# Residue replacements in a minibinder against a Xenorhabdus bovienii AMP-binding protein

The target was an AMP-binding protein from Xenorhabdus bovienii, possibly a single domain of it.

Target sequence: QASPLSARDRVLQFTAVAFDTAVSEIFPTLAAGATLILRPTHLHIPDTEFNAFLQEQRITVLDVPTAFWHLWVQELAAGRCSFSRYLRTVTV

Starting minibinder: SPIIFKPRDPRLRQAFADAFEAPSPAVRRIKRKYSALARRHGLSVEDLAAFITEVREALERRLAQ

In silico complex, binder last:
Amino acid sequence: QASPLSARDRVLQFTAVAFDTAVSEIFPTLAAGATLILRPTHLHIPDTEFNAFLQEQRITVLDVPTAFWHLWVQELAAGRCSFSRYLRTVTV
Amino acid sequence: SPIIFKPRDPRLRQAFADAFEAPSPAVRRIKRKYSALARRHGLSVEDLAAFITEVREALERRLAQ
């Protein structure tokens, strides 16, 4: 199992959903004292800019939609990007 | 610049922990518990409400894009 969230975590809130739907992601992050970072709308594909954002913001945890994960895996397998060294947990 | 939230006040963190334990999180239900949680933990209701409102409005702005 992944380590619990802590105050050192920087959690990317990825999915563009209404507040009521996002509460189950948001409240545990804030309860842990972690940093909640909202994904900028234009960073919606796993390209160079998205991976640079993860590194620049030192994102440690994120949940991604399955379709996004599939594309990201293809980029990683092709050697076009690598995981940020800060990233410790990705859930799908 | 990205929109970033970090609760530094331990009482605010505990209020979010207690609100997450609610049986069914919804905006209306969270607001009711949120007011009660502020009082229970000695927080300003206005400050807690402002923080929640900022998070909610930021998410809604992003959703509208």

All structures and binding effects described here were inferred by computation, not measured.

## Round 1: p.Ala17Met

The replacement p.Ala17Met, in helix 1 of the binder, was expected to reduce affinity. Alanine had only grazed target Ala31, and with methionine the binder could not be placed reliably. The longer side chain may have lacked room. The starting design remained the parent, the design to which replacements were applied.

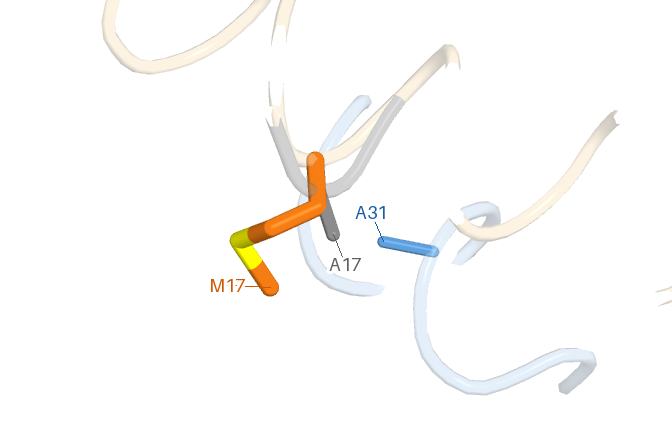
Binder p.Ala17Met beside target Ala31, with the old side chain gray, the new one orange and the target blue. Throughout, dashed lines are the polar contacts of just the one model drawn; only those that persist from model to model count as bonds in the text.

## Round 2: p.Ala17Leu and p.Leu59Ile

Together, p.Ala17Leu and p.Leu59Ile scored below the parent and were dropped. Binder Ala17 had lain at the edge of target Ala31, while Leu59 in helix 3 had rested against target Phe19. No dependable complex emerged, and the cost could not be assigned to either change.

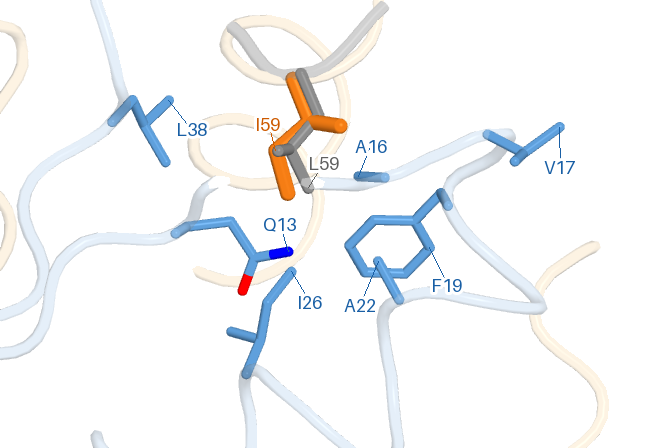
Binder p.Leu59Ile among target residues including Val17, Phe19 and Ile26.

## Round 3: p.Ile3Pro and p.Arg13Gln

Combining p.Ile3Pro in the N-terminal loop with p.Arg13Gln in helix 1 was predicted to be beneficial. Pro3 kept the backbone hydrogen bond and packing with target Leu38, and binder Gln13 still lay against target Ala31 and Gly33. Binder Pro2 gained contacts with target Ile37 and Pro40, while Pro7 lost target Gly33. Proline may have stiffened the loop in a useful shape, although neither replacement was tested alone. Both were carried forward.

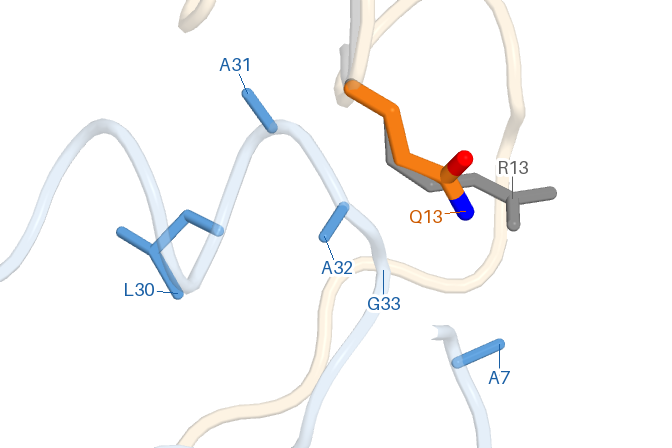
Binder p.Arg13Gln with target Ala7 and Leu30 through Gly33.

## Round 4: p.Leu63His

Near the end of helix 3, p.Leu63His was predicted to be deleterious and was not kept. Leucine had covered target Ala16, Val17 and Ala18, whereas the more polar histidine met only Val17, suggesting a poorer match to this nonpolar loop. Binder Arg62 also exchanged hydrogen bonds to the backbone of target Thr15 and Arg39 for bonding to that of Ala16.

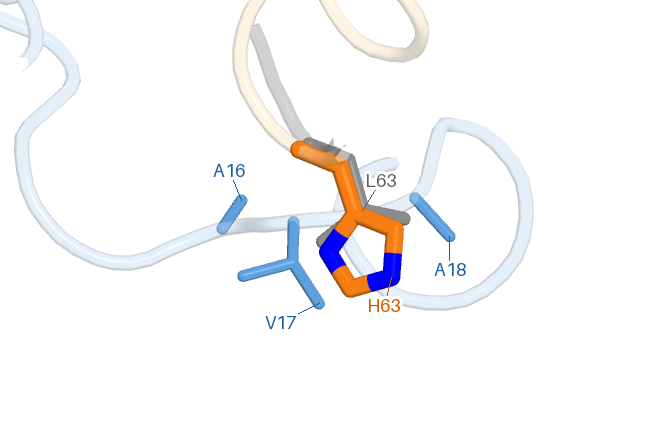
Binder p.Leu63His with target Ala16, Val17 and Ala18.

## Round 5: p.Ala17Pro

The p.Ala17Pro variant scored far below the parent and was discarded. Its binding mode was unresolved, which alanine's marginal contact with target Ala31 hardly explained. Proline lacks a backbone amide hydrogen and may have distorted helix 1.

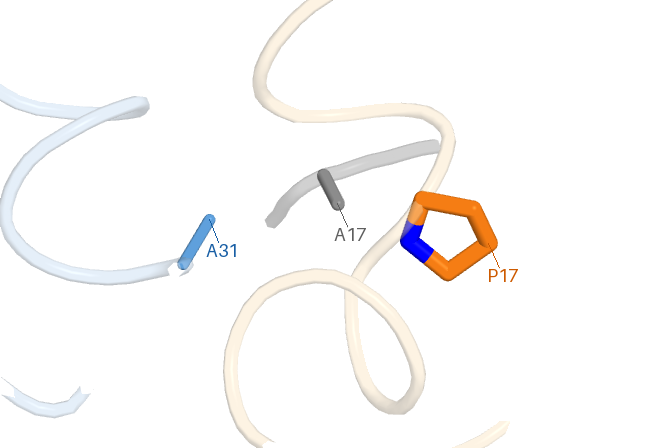
Binder p.Ala17Pro laid onto the parent's pose, beside target Ala31.

## Round 6: p.Pro2Asn

Reduced affinity was expected from p.Pro2Asn, so proline stayed. In the N-terminal loop it had touched target Ile37, Pro40, Phe53 and Gln57, of which asparagine retained only Pro40 and Phe53. The nonpolar ring probably suited this largely hydrophobic patch better, and a new contact between binder Val55 and target Phe19 did not compensate.

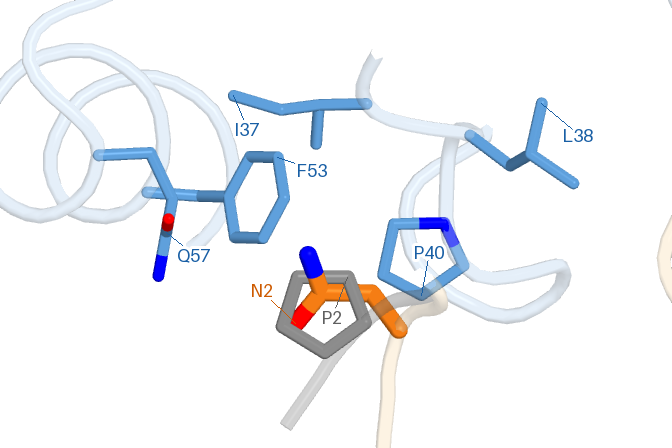
Binder p.Pro2Asn with target Ile37, Leu38, Pro40, Phe53 and Gln57.

## Round 7: p.Ile52Glu

In helix 3, p.Ile52Glu was predicted to be severely damaging and was rejected. Isoleucine had packed against target Phe19, and the variant gave no reliable bound arrangement. Burying a carboxylate in hydrophobic surroundings was a likely cause.

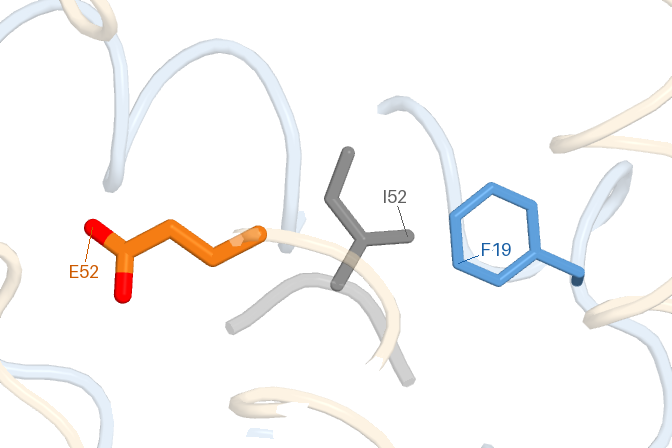
Binder p.Ile52Glu beside target Phe19.

## Round 8: p.Gln13Trp and p.Glu60Tyr

The pair p.Gln13Trp and p.Glu60Tyr was expected to reduce affinity greatly and was not adopted. Binder Gln13 had sat against target Ala31 and Gly33, and Glu60 in helix 3 had hydrogen-bonded to the backbone of target Phe19. With both aromatic residues present, the binder's position was uncertain. Crowding by tryptophan, loss of that bond, or both could have been responsible.

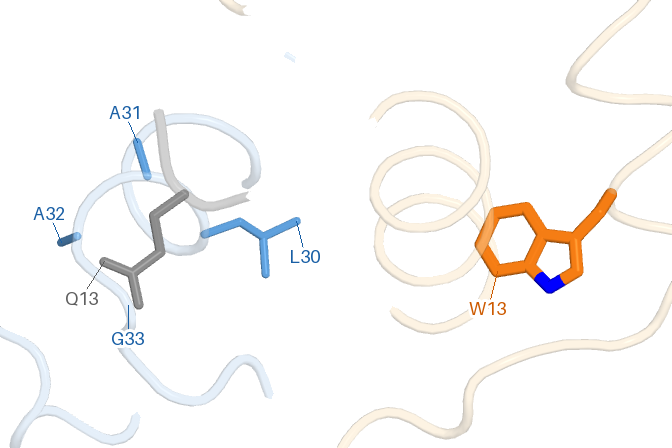
Binder p.Gln13Trp laid onto the parent's pose, with target Leu30 through Gly33.

## Round 9: p.Arg62Asn

With p.Arg62Asn in helix 3, the design scored far below the parent, which was retained. Arginine had hydrogen-bonded to the backbone of target Gln13, Thr15 and Arg39, and to the side chain of that glutamine. Asparagine was presumably too short to span these groups, and no convincing complex was obtained.

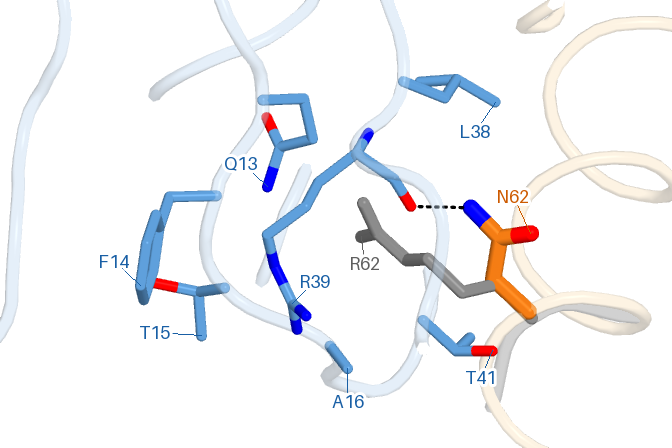
Binder p.Arg62Asn among target residues including Gln13, Thr15 and Arg39.

## Round 10: p.Phe5Glu

The loop replacement p.Phe5Glu was predicted to be strongly deleterious and was set aside. Phe5 had paired its backbone with target Leu36 and packed against Leu36 and Leu38. The variant had no well-defined placement, plausibly because a charged side chain suited those leucines poorly.

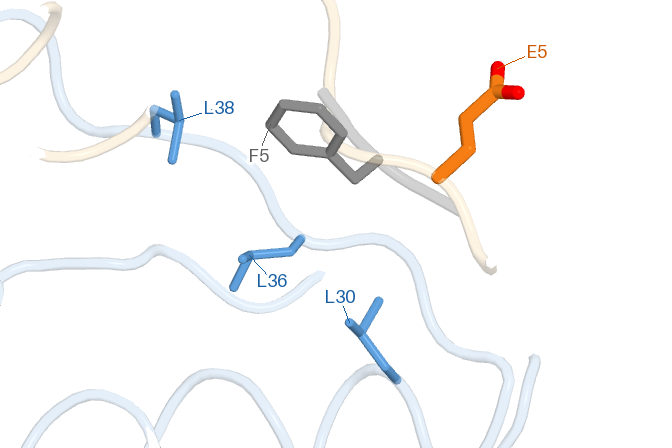
Binder p.Phe5Glu with target Leu30, Leu36 and Leu38.

## Round 11: p.Pro3Glu

The p.Pro3Glu variant scored below the parent and was dropped. Glutamate preserved the backbone bond and packing with target Leu38, but binder Pro2 lost target Pro40. That contact had appeared in round 3, supporting the inference that Pro3 helped position its neighbor.

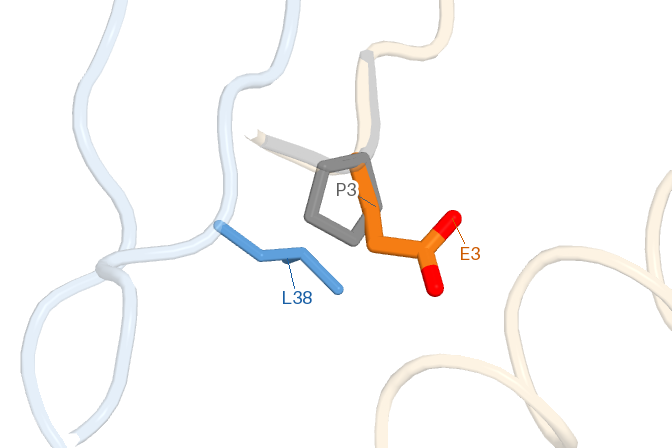
Binder p.Pro3Glu beside target Leu38.

## Round 12: p.Lys6Val

In the same loop, p.Lys6Val was predicted to be damaging, and lysine was kept. Valine still touched target Thr35 but could not supply lysine's hydrogen bonds to the backbone of target Ala7 and Gly33. Their loss apparently outweighed new packing between binder Val55 and target Phe19.

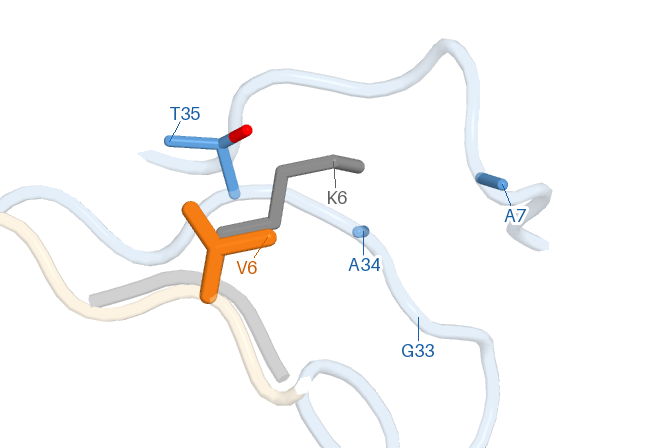
Binder p.Lys6Val with target Ala7, Gly33, Ala34 and Thr35.

## Round 13: p.Gln13Glu and p.Leu63Met

A large reduction in affinity was expected from p.Gln13Glu with p.Leu63Met, and neither was retained. The first introduced a negative charge where the binder had met target Ala31 and Gly33. The second put a more flexible chain at the position facing target Ala16, Val17 and Ala18. The complex could not be modelled with confidence, and the two effects were inseparable.

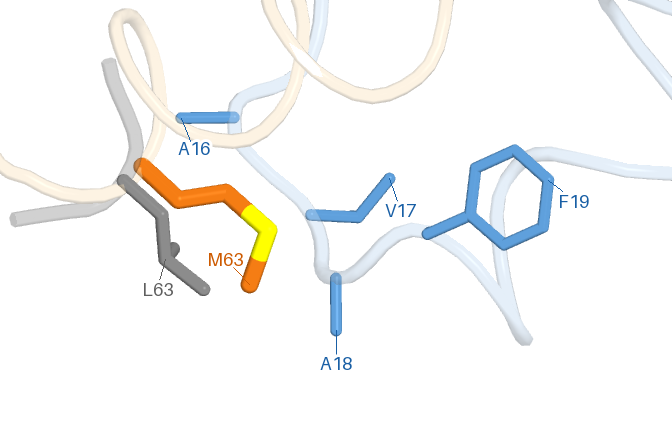
Binder p.Leu63Met laid onto the parent's pose, with target Ala16 through Phe19.

## Round 14: p.Phe5Leu and p.Ala19Tyr

The design carrying p.Phe5Leu and p.Ala19Tyr scored far below the parent and was discarded. Binder Phe5 had contacted target Leu36 and Leu38, and Ala19 in helix 1 had contacted target Phe27. No trustworthy arrangement was found. Either thinner packing in the loop or excess bulk on the helix might have contributed.

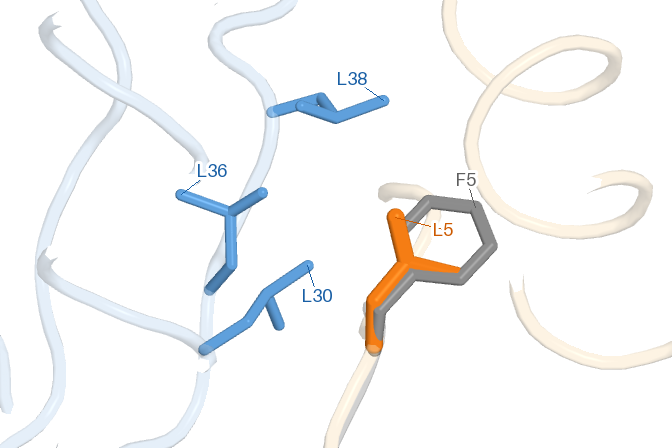
Binder p.Phe5Leu with target Leu30, Leu36 and Leu38.

## Round 15: p.Ala19Leu

The replacement p.Ala19Leu was expected to enhance affinity greatly, and the variant became the parent. Leucine met target Phe27 as alanine had, but the binder shifted on the target. Binder Tyr34, Ser35 and Leu43 now gathered around target Phe19, while binder Pro2, Phe51 and Arg56 lost target Gln57, Leu30 and Phe19, respectively. The gain may have reflected both a larger aliphatic surface against Phe27 and the repacking around Phe19.

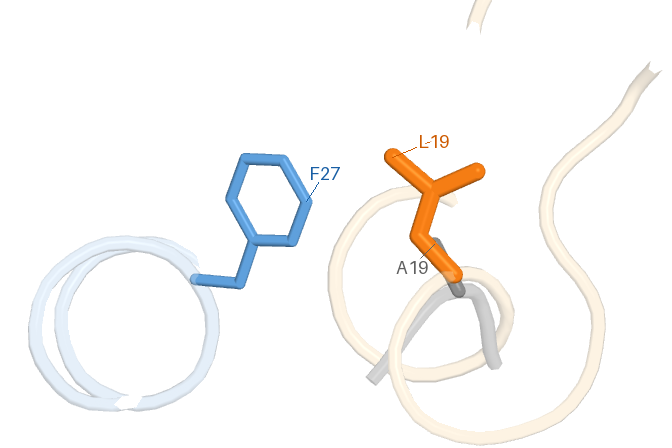
Binder p.Ala19Leu beside target Phe27.

## Round 16: p.Pro7Leu and p.Ile52Thr

Jointly, p.Pro7Leu and p.Ile52Thr were predicted to be neutral, leaving the parent unchanged. Leu7 preserved the loop's contact with target Leu30. Ile52 had packed against target Ile26 and Leu38 since the shift, whereas threonine only brushed Ile26 and Leu30. Binder Phe5 lost target Leu38, and Leu48 lost target Ile26 and Leu38. The contacts did not explain why these losses carried no evident cost.

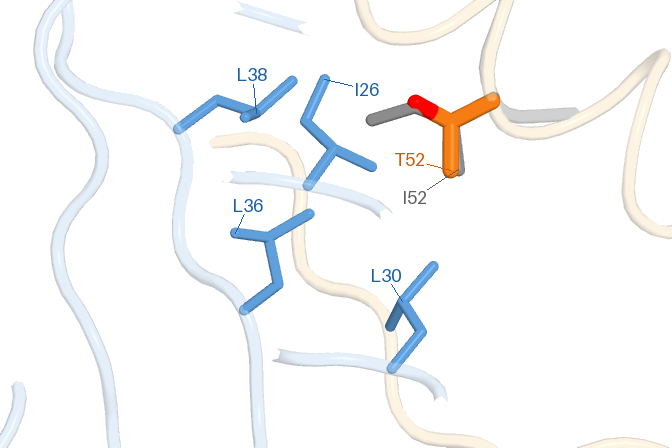
Binder p.Ile52Thr with target Ile26, Leu30, Leu36 and Leu38.

## Round 17: p.Leu48Arg

In helix 3, p.Leu48Arg was predicted to be advantageous and was carried forward. Leucine had rested against target Thr15, Ile26 and Leu38. Arginine instead touched target Ala16 and hydrogen-bonded to target Gln13 and the backbone of Arg39, which apparently outweighed the nearby positive charge of Arg39.

Elsewhere, binder Leu43 formed a backbone hydrogen bond with target Ala16, and Lys31 reached target Phe19. Binder Pro2 traded target Pro40 for Gln57, and Phe5 lost its packing against target Leu36.

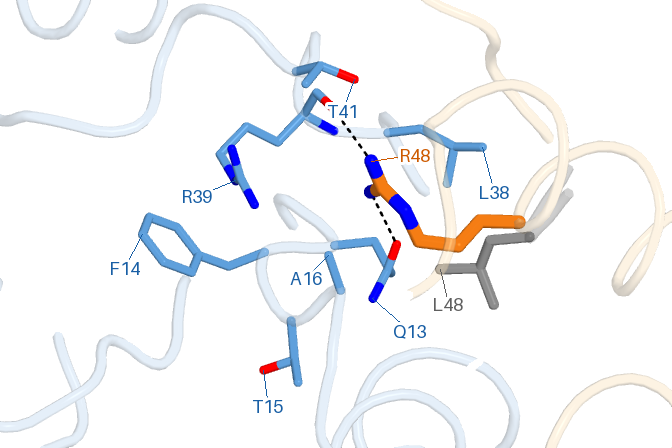
Binder p.Leu48Arg among target residues including Gln13, Thr15, Ala16, Leu38 and Arg39.

## Round 18: p.Phe20Tyr

The helix 1 replacement p.Phe20Tyr was predicted to be tolerated, scoring about level with the parent, and was not adopted. Phenylalanine had contacted target Phe27 and Pro28, while tyrosine kept only Pro28. Its hydroxyl added no hydrogen bond to the target.

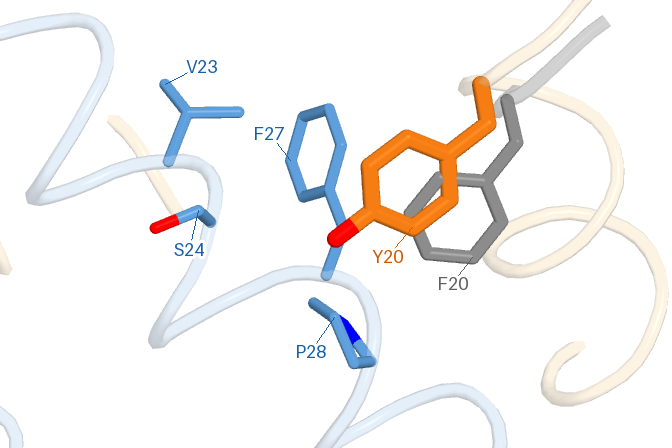
Binder p.Phe20Tyr with target Val23, Ser24, Phe27 and Pro28.

## The design with p.Ile3Pro, p.Arg13Gln, p.Ala19Leu and p.Leu48Arg

The best design came from round 17. It scored far above the starting design, and its interface was predicted with confidence.

Final sequence: SPPIFKPRDPRLQQAFADLFEAPSPAVRRIKRKYSALARRHGLSVEDRAAFITEVREALERRLAQ

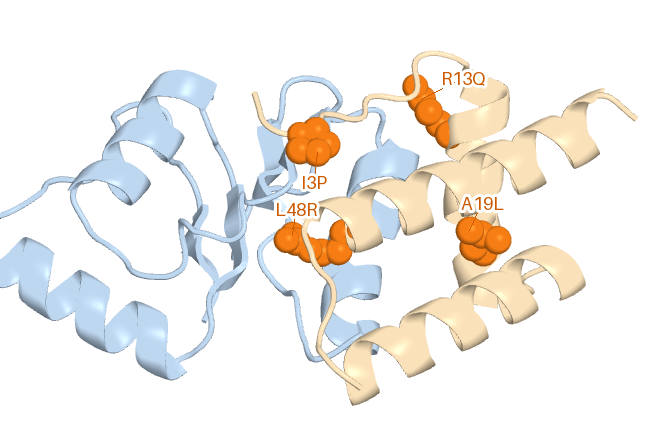
The whole final complex, with the target pale blue, the binder pale orange and side chains that differ from the start as orange spheres.

The predictions favored an N-terminal loop running along the target's Thr35 to Leu38 strand, held by backbone bonds from binder positions 3 and 5. They preferred prolines at 2 and 3, a hydrophobic residue such as phenylalanine at 5, and a long hydrogen-bond donor, lysine, at 6. On helix 1, they favored nonpolar cover for target Phe27 from Phe16, Phe20 and especially Leu19. Target Phe19 ended up surrounded by binder Lys31, Tyr34, Ser35, Leu43 and Phe51, while Ile52 covered target Ile26 and Leu38.

They also favored an arginine reaching target Gln13 and the backbone of Arg39. Binder Arg62 filled this role early and Arg48 at the end, when Leu59, Arg62 and Leu63 no longer contacted the target, so the preferences at those C-terminal positions may apply only to the earlier arrangement.

The predictions argued against glutamate at binder positions 3, 5 and 52, methionine or proline at 17, and asparagine at 2 or valine at 6. Tryptophan or glutamate at 13, leucine at 5 or 17, and tyrosine at 19 were disfavored only alongside other replacements, leaving the case against each less certain.